# Interface substitutions in a minibinder against a bacterial VRR-NUC protein

## The starting interface

The starting design is a 64-residue, three-helix minibinder modelled against a bacterial VRR-NUC domain-containing protein. All structures and binding outcomes are computational estimates, and none has been measured.

Target sequence: MAEATPCTCPEINDQDWHNMDQNWTGKFFYFEDIPHVFNVPVGYDKKLQQMKADIQRKGYQPVNPDMVLYLPGTFQGRVMMEIKDPEQLDANVEQFDNARMLSRVFRGARKRLGDAISELKAFTQDRAHIDPVRIYFWQVTCPKCEKQRGGNKTVLFGRV

Starting design: GDDDDEFDEDEFLEMMRERAKHFSPEQQKMYKKNLDLFMNDPKIRKVVEDNHYLIEMYYKIIAQ

Backbone model:
């Protein structure tokens, strides 16, 4: 019998994130810019490892080391991780202000993320009566693990 | 259609050129750098090709 390669991607409870409406005002996020070529992030895994190492080296404390937010951009995007009550704020720390976050869990092929974005917008229109001003992505299932997990799981956060 | 998952370089570059018409002068510099990387770096080209279906989705949600 073929033995499955163990997946190390986090396990989440969908109920914590699906159709949720949270206040993230005051939360601190450590971020690093990630270069894009034609809107595609290049070196995503390496940048993620670099960000985690930088958080540790600077003495910041992650709130949830399994949660990494990705914000796409044209020439640069951002990877972000929440940190707890930093003693010093440097240029790579953002504090969210007036940040109502509506979230949904998407499970399916990555090429169908457009449907997930449409569903998130419908949810934010229903709950908050506006479109999100930014959409962050938490890639829970990495591409290498999709077969083991039976597909991709991504949490989308709409900041309203 | 049936060919939506395959990478068509000519179609892709035309789409990027159309987007670039609306770039500021500073963004035009970045576009030219992206084009050079895509054309001359095989590792970057492969990453872009493998993820080309994400590009349109991200473009639609990025604040311009």
């Amino acid at each position: 019998m073929a033995e499955a390669t163990p997946c190390t991607c986090p396990e989440i409870n969908d109920q914590d994130w699906h159709n949720m409406d949270q206040n993230w005002t005051g939360k601190f996020f450590y971020f690093e810019d990630i270069p894009h070529v034609f809107n595609v992030p290049v070196g995503y895994d390496k940048k993620l490892q670099q960000m985690k190492a930088d958080i540790q080296r600077k003495g910041y404390q992650p709130v949830n080391p399994d949660m990494v937010l990705y914000l796409p951009g044209t020439f640069q995007g951002r990877v972000m991780m929440e940190i707890k009550d930093p003693e010093q704020l440097d240029a790579n720390v953002e504090q969210f202000d007036n940040a109502r976050m509506l979230s949904r869990v998407f499970r399916g092929a990555r090429k169908r993320l457009g449907d997930a974005i449409s569903e998130l917008k419908a949810f934010t229109q229903d709950r908050a009566h506006i479109d999100p001003v930014r959409i962050y992505f938490w890639q829970v299932t990495c591409p290498k693990c999709e077969k083991q997990r039976g597909g991709n799981k991504t949490v989308l956060f709409g900041r309203v | 259609g049936d060919d939506d998952d395959e990478f068509d370089e000519d179609e892709f570059l035309e789409m990027m050129r159309e987007r670039a018409k609306h770039f500021s002068p500073e963004q035009q510099k970045m576009y030219k750098k992206n084009l050079d990387l895509f054309m001359n770096d095989p590792k970057i080209r492969k990453v872009v090709e493998d993820n080309h279906y994400l590009i349109e989705m991200y473009y639609k949600i990025i604040a311009q």

Binder helices 1 and 2 gather around two target loop residues, F38 and F75. Helix 3 runs past target V37 and V40 toward a hydrophobic surface formed by Y70, P72, L113 and F137, and the binder's C-terminal tail reaches target I117 and I135. Each mutant is made from the baseline, the best design so far, and compared with it.

## Contacts with the target loops

N34Q with Y58Q decreases predicted affinity. Binder Q34 keeps the hydrogen bond to the backbone of target F38 and adds one to that of H36. Binder Q58 hydrogen-bonds to target N39 but gives up the tyrosine's packing against Y70 and F137. The new polar contacts may not repay the loss of the ring, and the starting design remains the baseline.

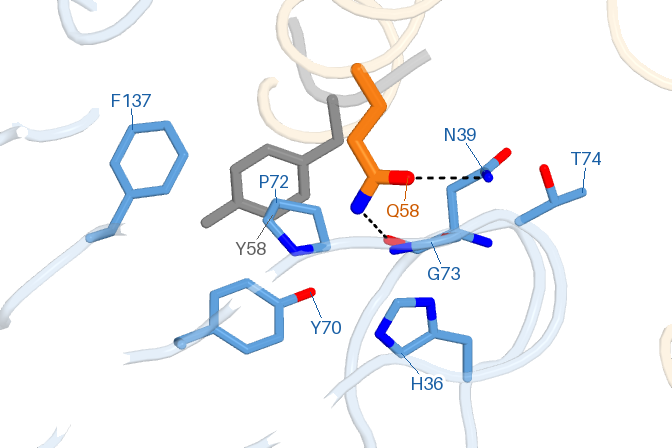
Y58Q is shown near target N39, Y70, P72 and F137, with the old side chain gray, the new one orange and target residues blue. Here and below, any dashes link polar atoms that lie close in one sampled model; the text goes by what most predictions agree on, which may be fewer bonds.

F23Y with L35P has a strongly negative predicted effect. In the baseline, binder F23 lies against target T74 and F75, and L35 against target F38. The mutant cannot be placed reliably, so its contacts are unknown. Proline lacks the backbone NH needed within a helix, making disruption of helix 2 a likely cause.

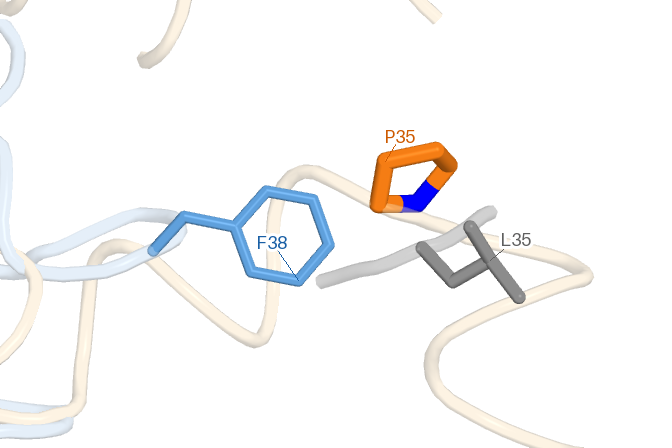
L35P is shown beside target F38, with the mutant laid onto the earlier design's pose.

F23Y with Q64F increases predicted affinity. Binder Y23 stays on target F75, though it leaves T74. At the C-terminus, where glutamine has no lasting partner, F64 packs against target K121. The added nonpolar surface plausibly helps, although the two effects are not separated. Both substitutions enter the baseline, and the tolerance of Y23 points to proline as the problem in the previous mutant.

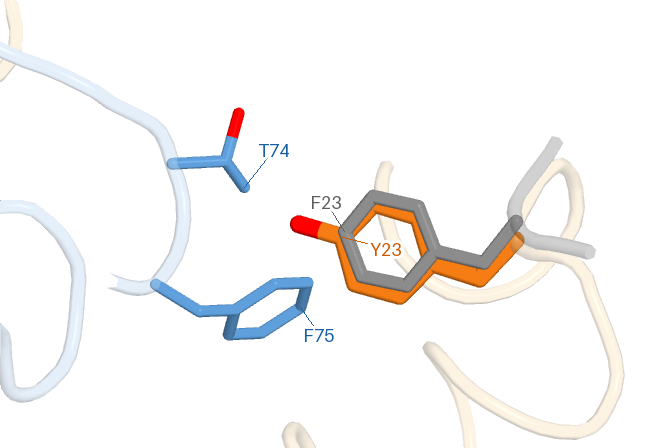
F23Y is shown with target T74 and F75.

## Helix 3 and the adjoining tail

For M57I, I61L and I62P together, the predicted effect is positive. Binder I57 retains only target L113 from methionine's broader footprint. L61 keeps target P72, I117 and F137 and adds I135, while P62 reaches target V133 from a previously unengaged position. Binder Y58 also regains target Y70. Proline lies in a loop here, where its rigidity may help seat the tail, and all three substitutions are carried forward.

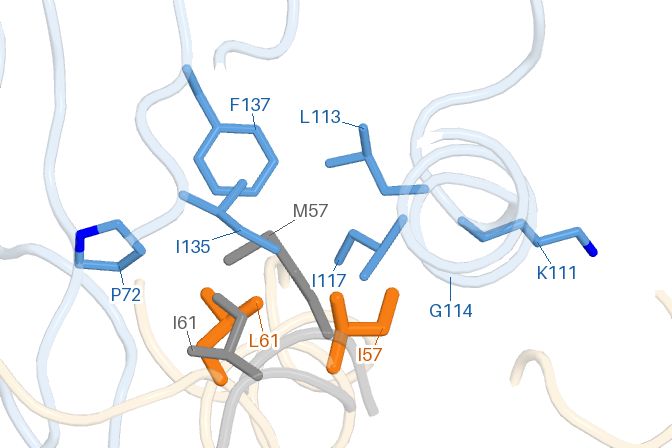
I61L and M57I are shown among target P72, L113, I117, I135 and F137.

L35R with I57W lowers predicted affinity. Binder R35 rests on target F38, which leucine only grazes, and W57 extends from target L113 to G114, I117 and F137. However, the salt bridge from binder D5 to target K111 disappears, as does the hydrogen bond from binder R19 to target N39. These losses, crowding by tryptophan or a charge beside a nonpolar ring could outweigh the extra packing.

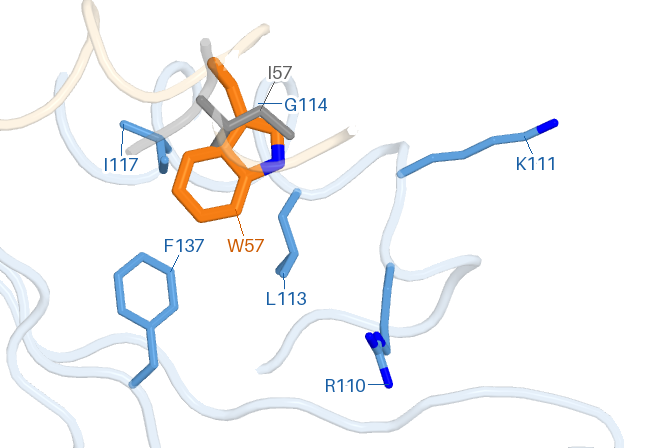
I57W is shown with target L113, G114, I117 and F137.

With N51E, Y58V and Y59V, predicted affinity decreases sharply. Binder position 51 still meets target V40, and position 59 loses only a marginal contact with N39. The main change is at binder 58, where valine keeps target N39 but falls short of Y70, P72 and F137. Vacating that surface is the likeliest cost, and adjacent valines may also weaken the helix.

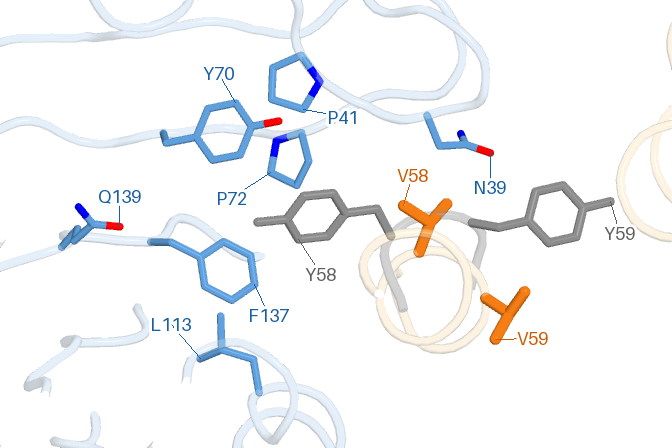
Y58V and Y59V are shown near target N39, Y70, P72 and F137.

The predicted effect of Y53E with L54M is negative. Binder Y53 lies along target R110 and K111, whereas glutamate only brushes K111. M54 reaches target R110, replacing leucine's glancing contacts with N39 and P41. A ring may suit the long aliphatic stems of these basic residues better than an opposite charge does.

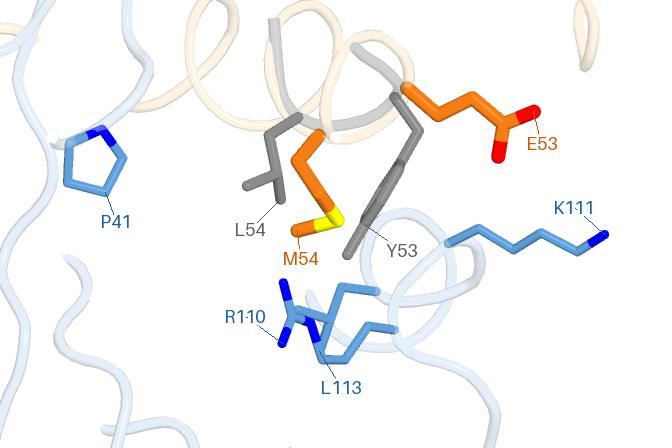
L54M and Y53E are shown with target P41, R110, K111 and L113.

## The interface edges and the loop contacts

M16R with P62V decreases predicted affinity. Arginine preserves methionine's contact with target F38, while binder position 62 shifts from target V133 to G73. The polar links from binder D5 and R19 are lost again. Either a looser tail or the new positive charge on helix 1 could be responsible.

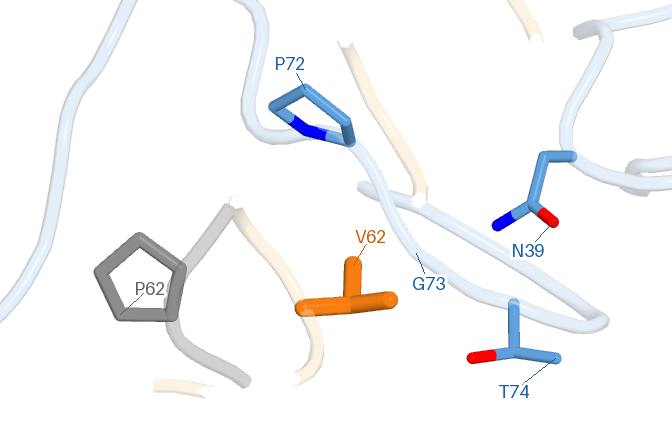
P62V is shown near target P72, G73 and T74, with the old binder laid onto the new pose.

D5I with L54I has a negative predicted effect. Binder I5 cannot form aspartate's salt bridge with target K111 and finds no other partner. I54 engages target N39 and V40 more fully than leucine does, but binder I55 loses V40 and F64 loses target R134. The local gain thus appears to come at the expense of contacts elsewhere.

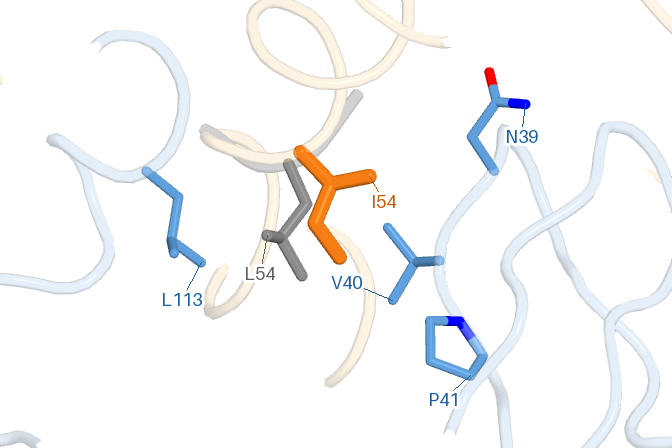
L54I is shown with target N39, V40, P41 and L113.

Combining R19L, N34S and F64L causes a large decrease in predicted affinity. Binder L19 loses the hydrogen bond to target N39. S34 still touches target F38 and F75 but loses V37 and the bond to the F38 backbone. Binder F64, which in this baseline sits against target L71, G77 and R134, becomes a leucine that reaches only L71. With several sites changed at once, the cost cannot be assigned to one substitution.

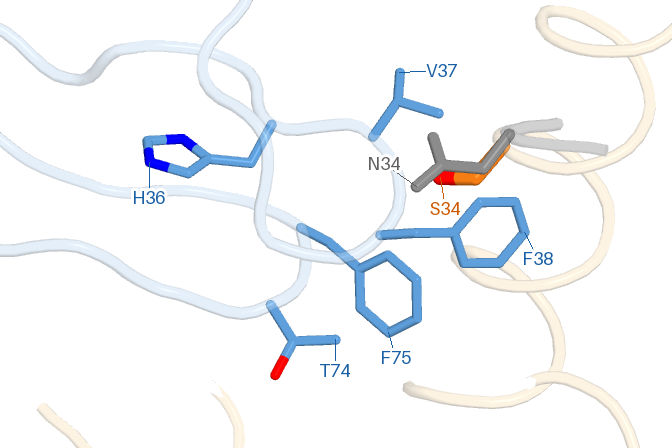
N34S is shown with target V37, F38 and F75.

## The helix faces

Y53E with Y58D also decreases predicted affinity greatly. Binder E53 keeps tyrosine's contacts with target R110 and K111 and adds a salt bridge to R110. D58, however, loses the packing against target N39, Y70, P72 and F137, and binder L61 comes away from I117 and F137. A short, charged side chain is costly to bury and probably cannot occupy this largely nonpolar site.

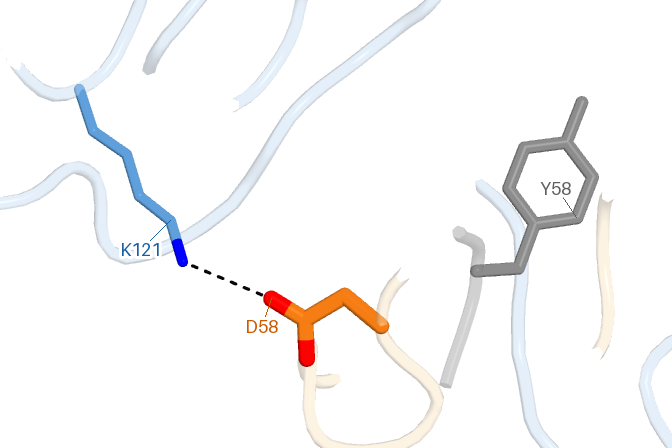
Y58D is shown with target K121, with the old binder laid onto the new pose.

For F12L, I55M and I57L, the predicted effect is negative. Binder L12 stays on target F38, position 55 moves from target V40 to F38, and L57 adds target I117 to L113. Meanwhile, binder N34 switches its hydrogen bond from the backbone of target F38 to that of H36, and Y58 loses target Y70. Even hydrophobic exchanges seem able to disturb the fit of neighbouring residues.

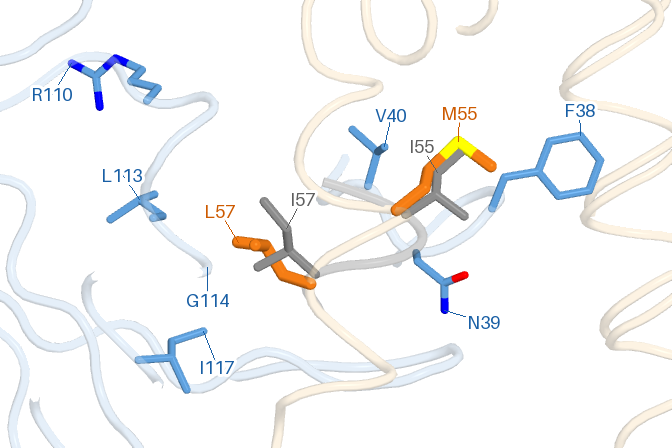
I57L and I55M are shown with target F38, V40, L113 and I117.

N34D with Y58F reduces predicted affinity. Binder D34 retains asparagine's contacts, and F58 keeps target Y70, P72 and F137, losing only N39. The contacts do little to explain the result, though the missing hydroxyl or a carboxylate among nonpolar residues may matter.

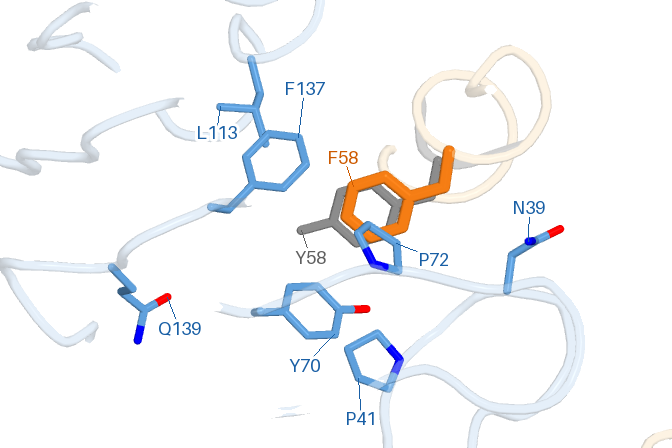
Y58F is shown with target N39, Y70, P72 and F137.

M16Q with N34S raises predicted affinity, and both substitutions join the baseline. Binder Q16 lies against target F38 as methionine does. S34 keeps target V37, F38 and F75 without the backbone hydrogen bond, and binder R19 loses its bond to target N39. No new contact accounts for the gain. Both bonds seem dispensable here, which shifts suspicion for the earlier R19L, N34S and F64L result toward F64L or another effect of R19L.

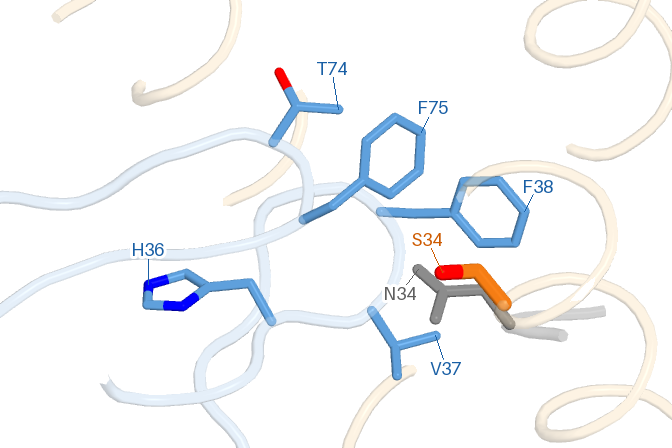
N34S is shown beside target H36, V37, F38 and F75.

## Binder position 58 and the C-terminus

Y58Q with F64Q has a negative predicted effect. Binder Q58 hydrogen-bonds to target N39 but leaves Y70, P72 and F137. Q64 gives up target L71 and G77 and only skims R134, while binder L61 loses target I117. As in the first mutant, a polar contact appears to be a poor replacement for aromatic packing.

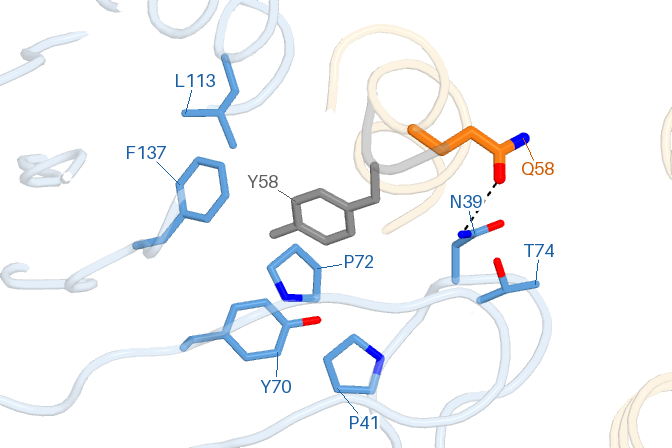
Y58Q is shown with target N39, Y70, P72 and F137.

When V47L accompanies Y58Q and F64Q, predicted affinity again falls below the baseline. Binder L47 packs against target V40 and V42, whereas valine makes only faint contact with V40 and P41. The glutamines still shed most of the rings' contacts, and any benefit from leucine seems too small to compensate.

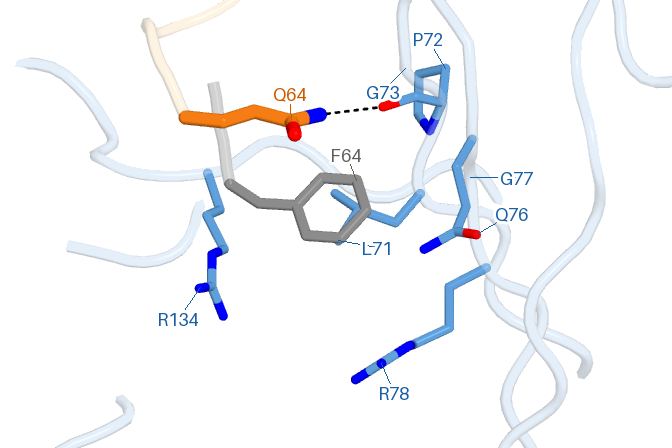
F64Q is shown near target L71, P72, G77 and R134.

E11K with Y58Q and F64Q likewise decreases predicted affinity. Binder position 11 makes no persistent target contact with either charge. Q58 is again confined to target N39, and Q64 hardly reaches R134. The shared loss of the aromatic side chains is the simplest explanation for all three related mutants.

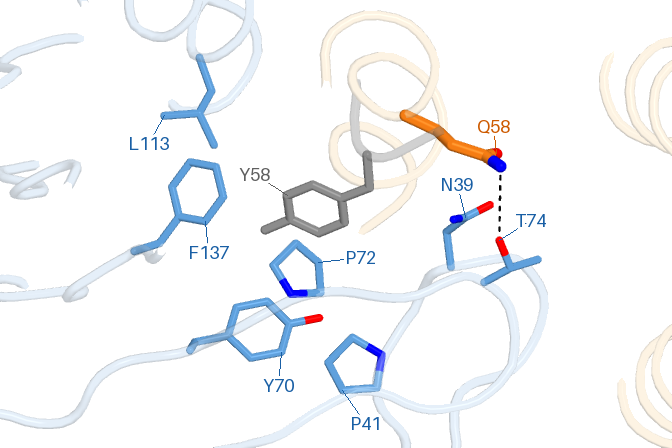
Y58Q is shown among target N39, Y70, P72, L113 and F137.

## The final interface

The best design carries M16Q, F23Y, N34S, M57I, I61L, I62P and Q64F. Its predicted affinity is much higher than that of the starting design, and its interface is modelled with confidence.

Final design: GDDDDEFDEDEFLEMQRERAKHYSPEQQKMYKKSLDLFMNDPKIRKVVEDNHYLIEIYYKLPAF

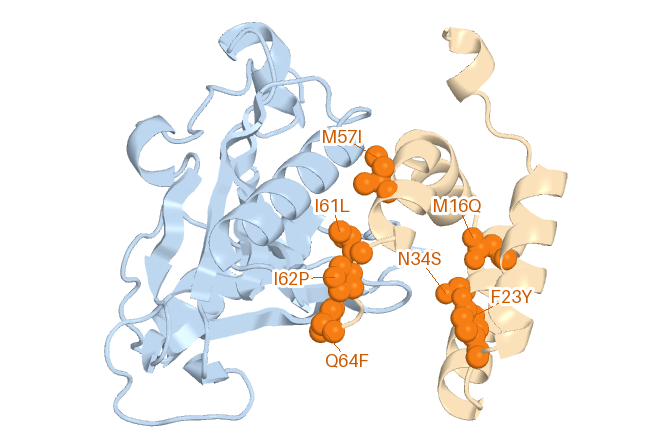
The final complex is shown with the target pale blue, the binder pale orange and the side chains that differ from the start as orange spheres.

The predictions favor a binder that covers two largely nonpolar regions. At the target loops, binder F12, Y23, M30 and Y31 surround target F38 and F75, while I44, V48 and I55 cover target V37 and V40. Neutral polar glutamine and serine are favored as a pair at binder positions 16 and 34.

In the second region, the predictions favor tyrosine at binder 58 against target Y70, P72 and F137, since every mutant that replaces it fares worse. Around it they favor medium-sized aliphatic side chains at 57 and 61, proline in the tail at 62 and an aromatic ring at 64. At the basic edge formed by target R110 and K111, they support keeping binder Y53 and the acidic D5.

The changes to avoid are proline within helix 2, small or charged residues at 58, glutamine in place of the rings at 58 and 64, and new charges beside target F38. Extra bulk or an extra hydrogen bond does not reliably increase predicted affinity. Because every mutant combines substitutions, these preferences for individual positions remain inferences.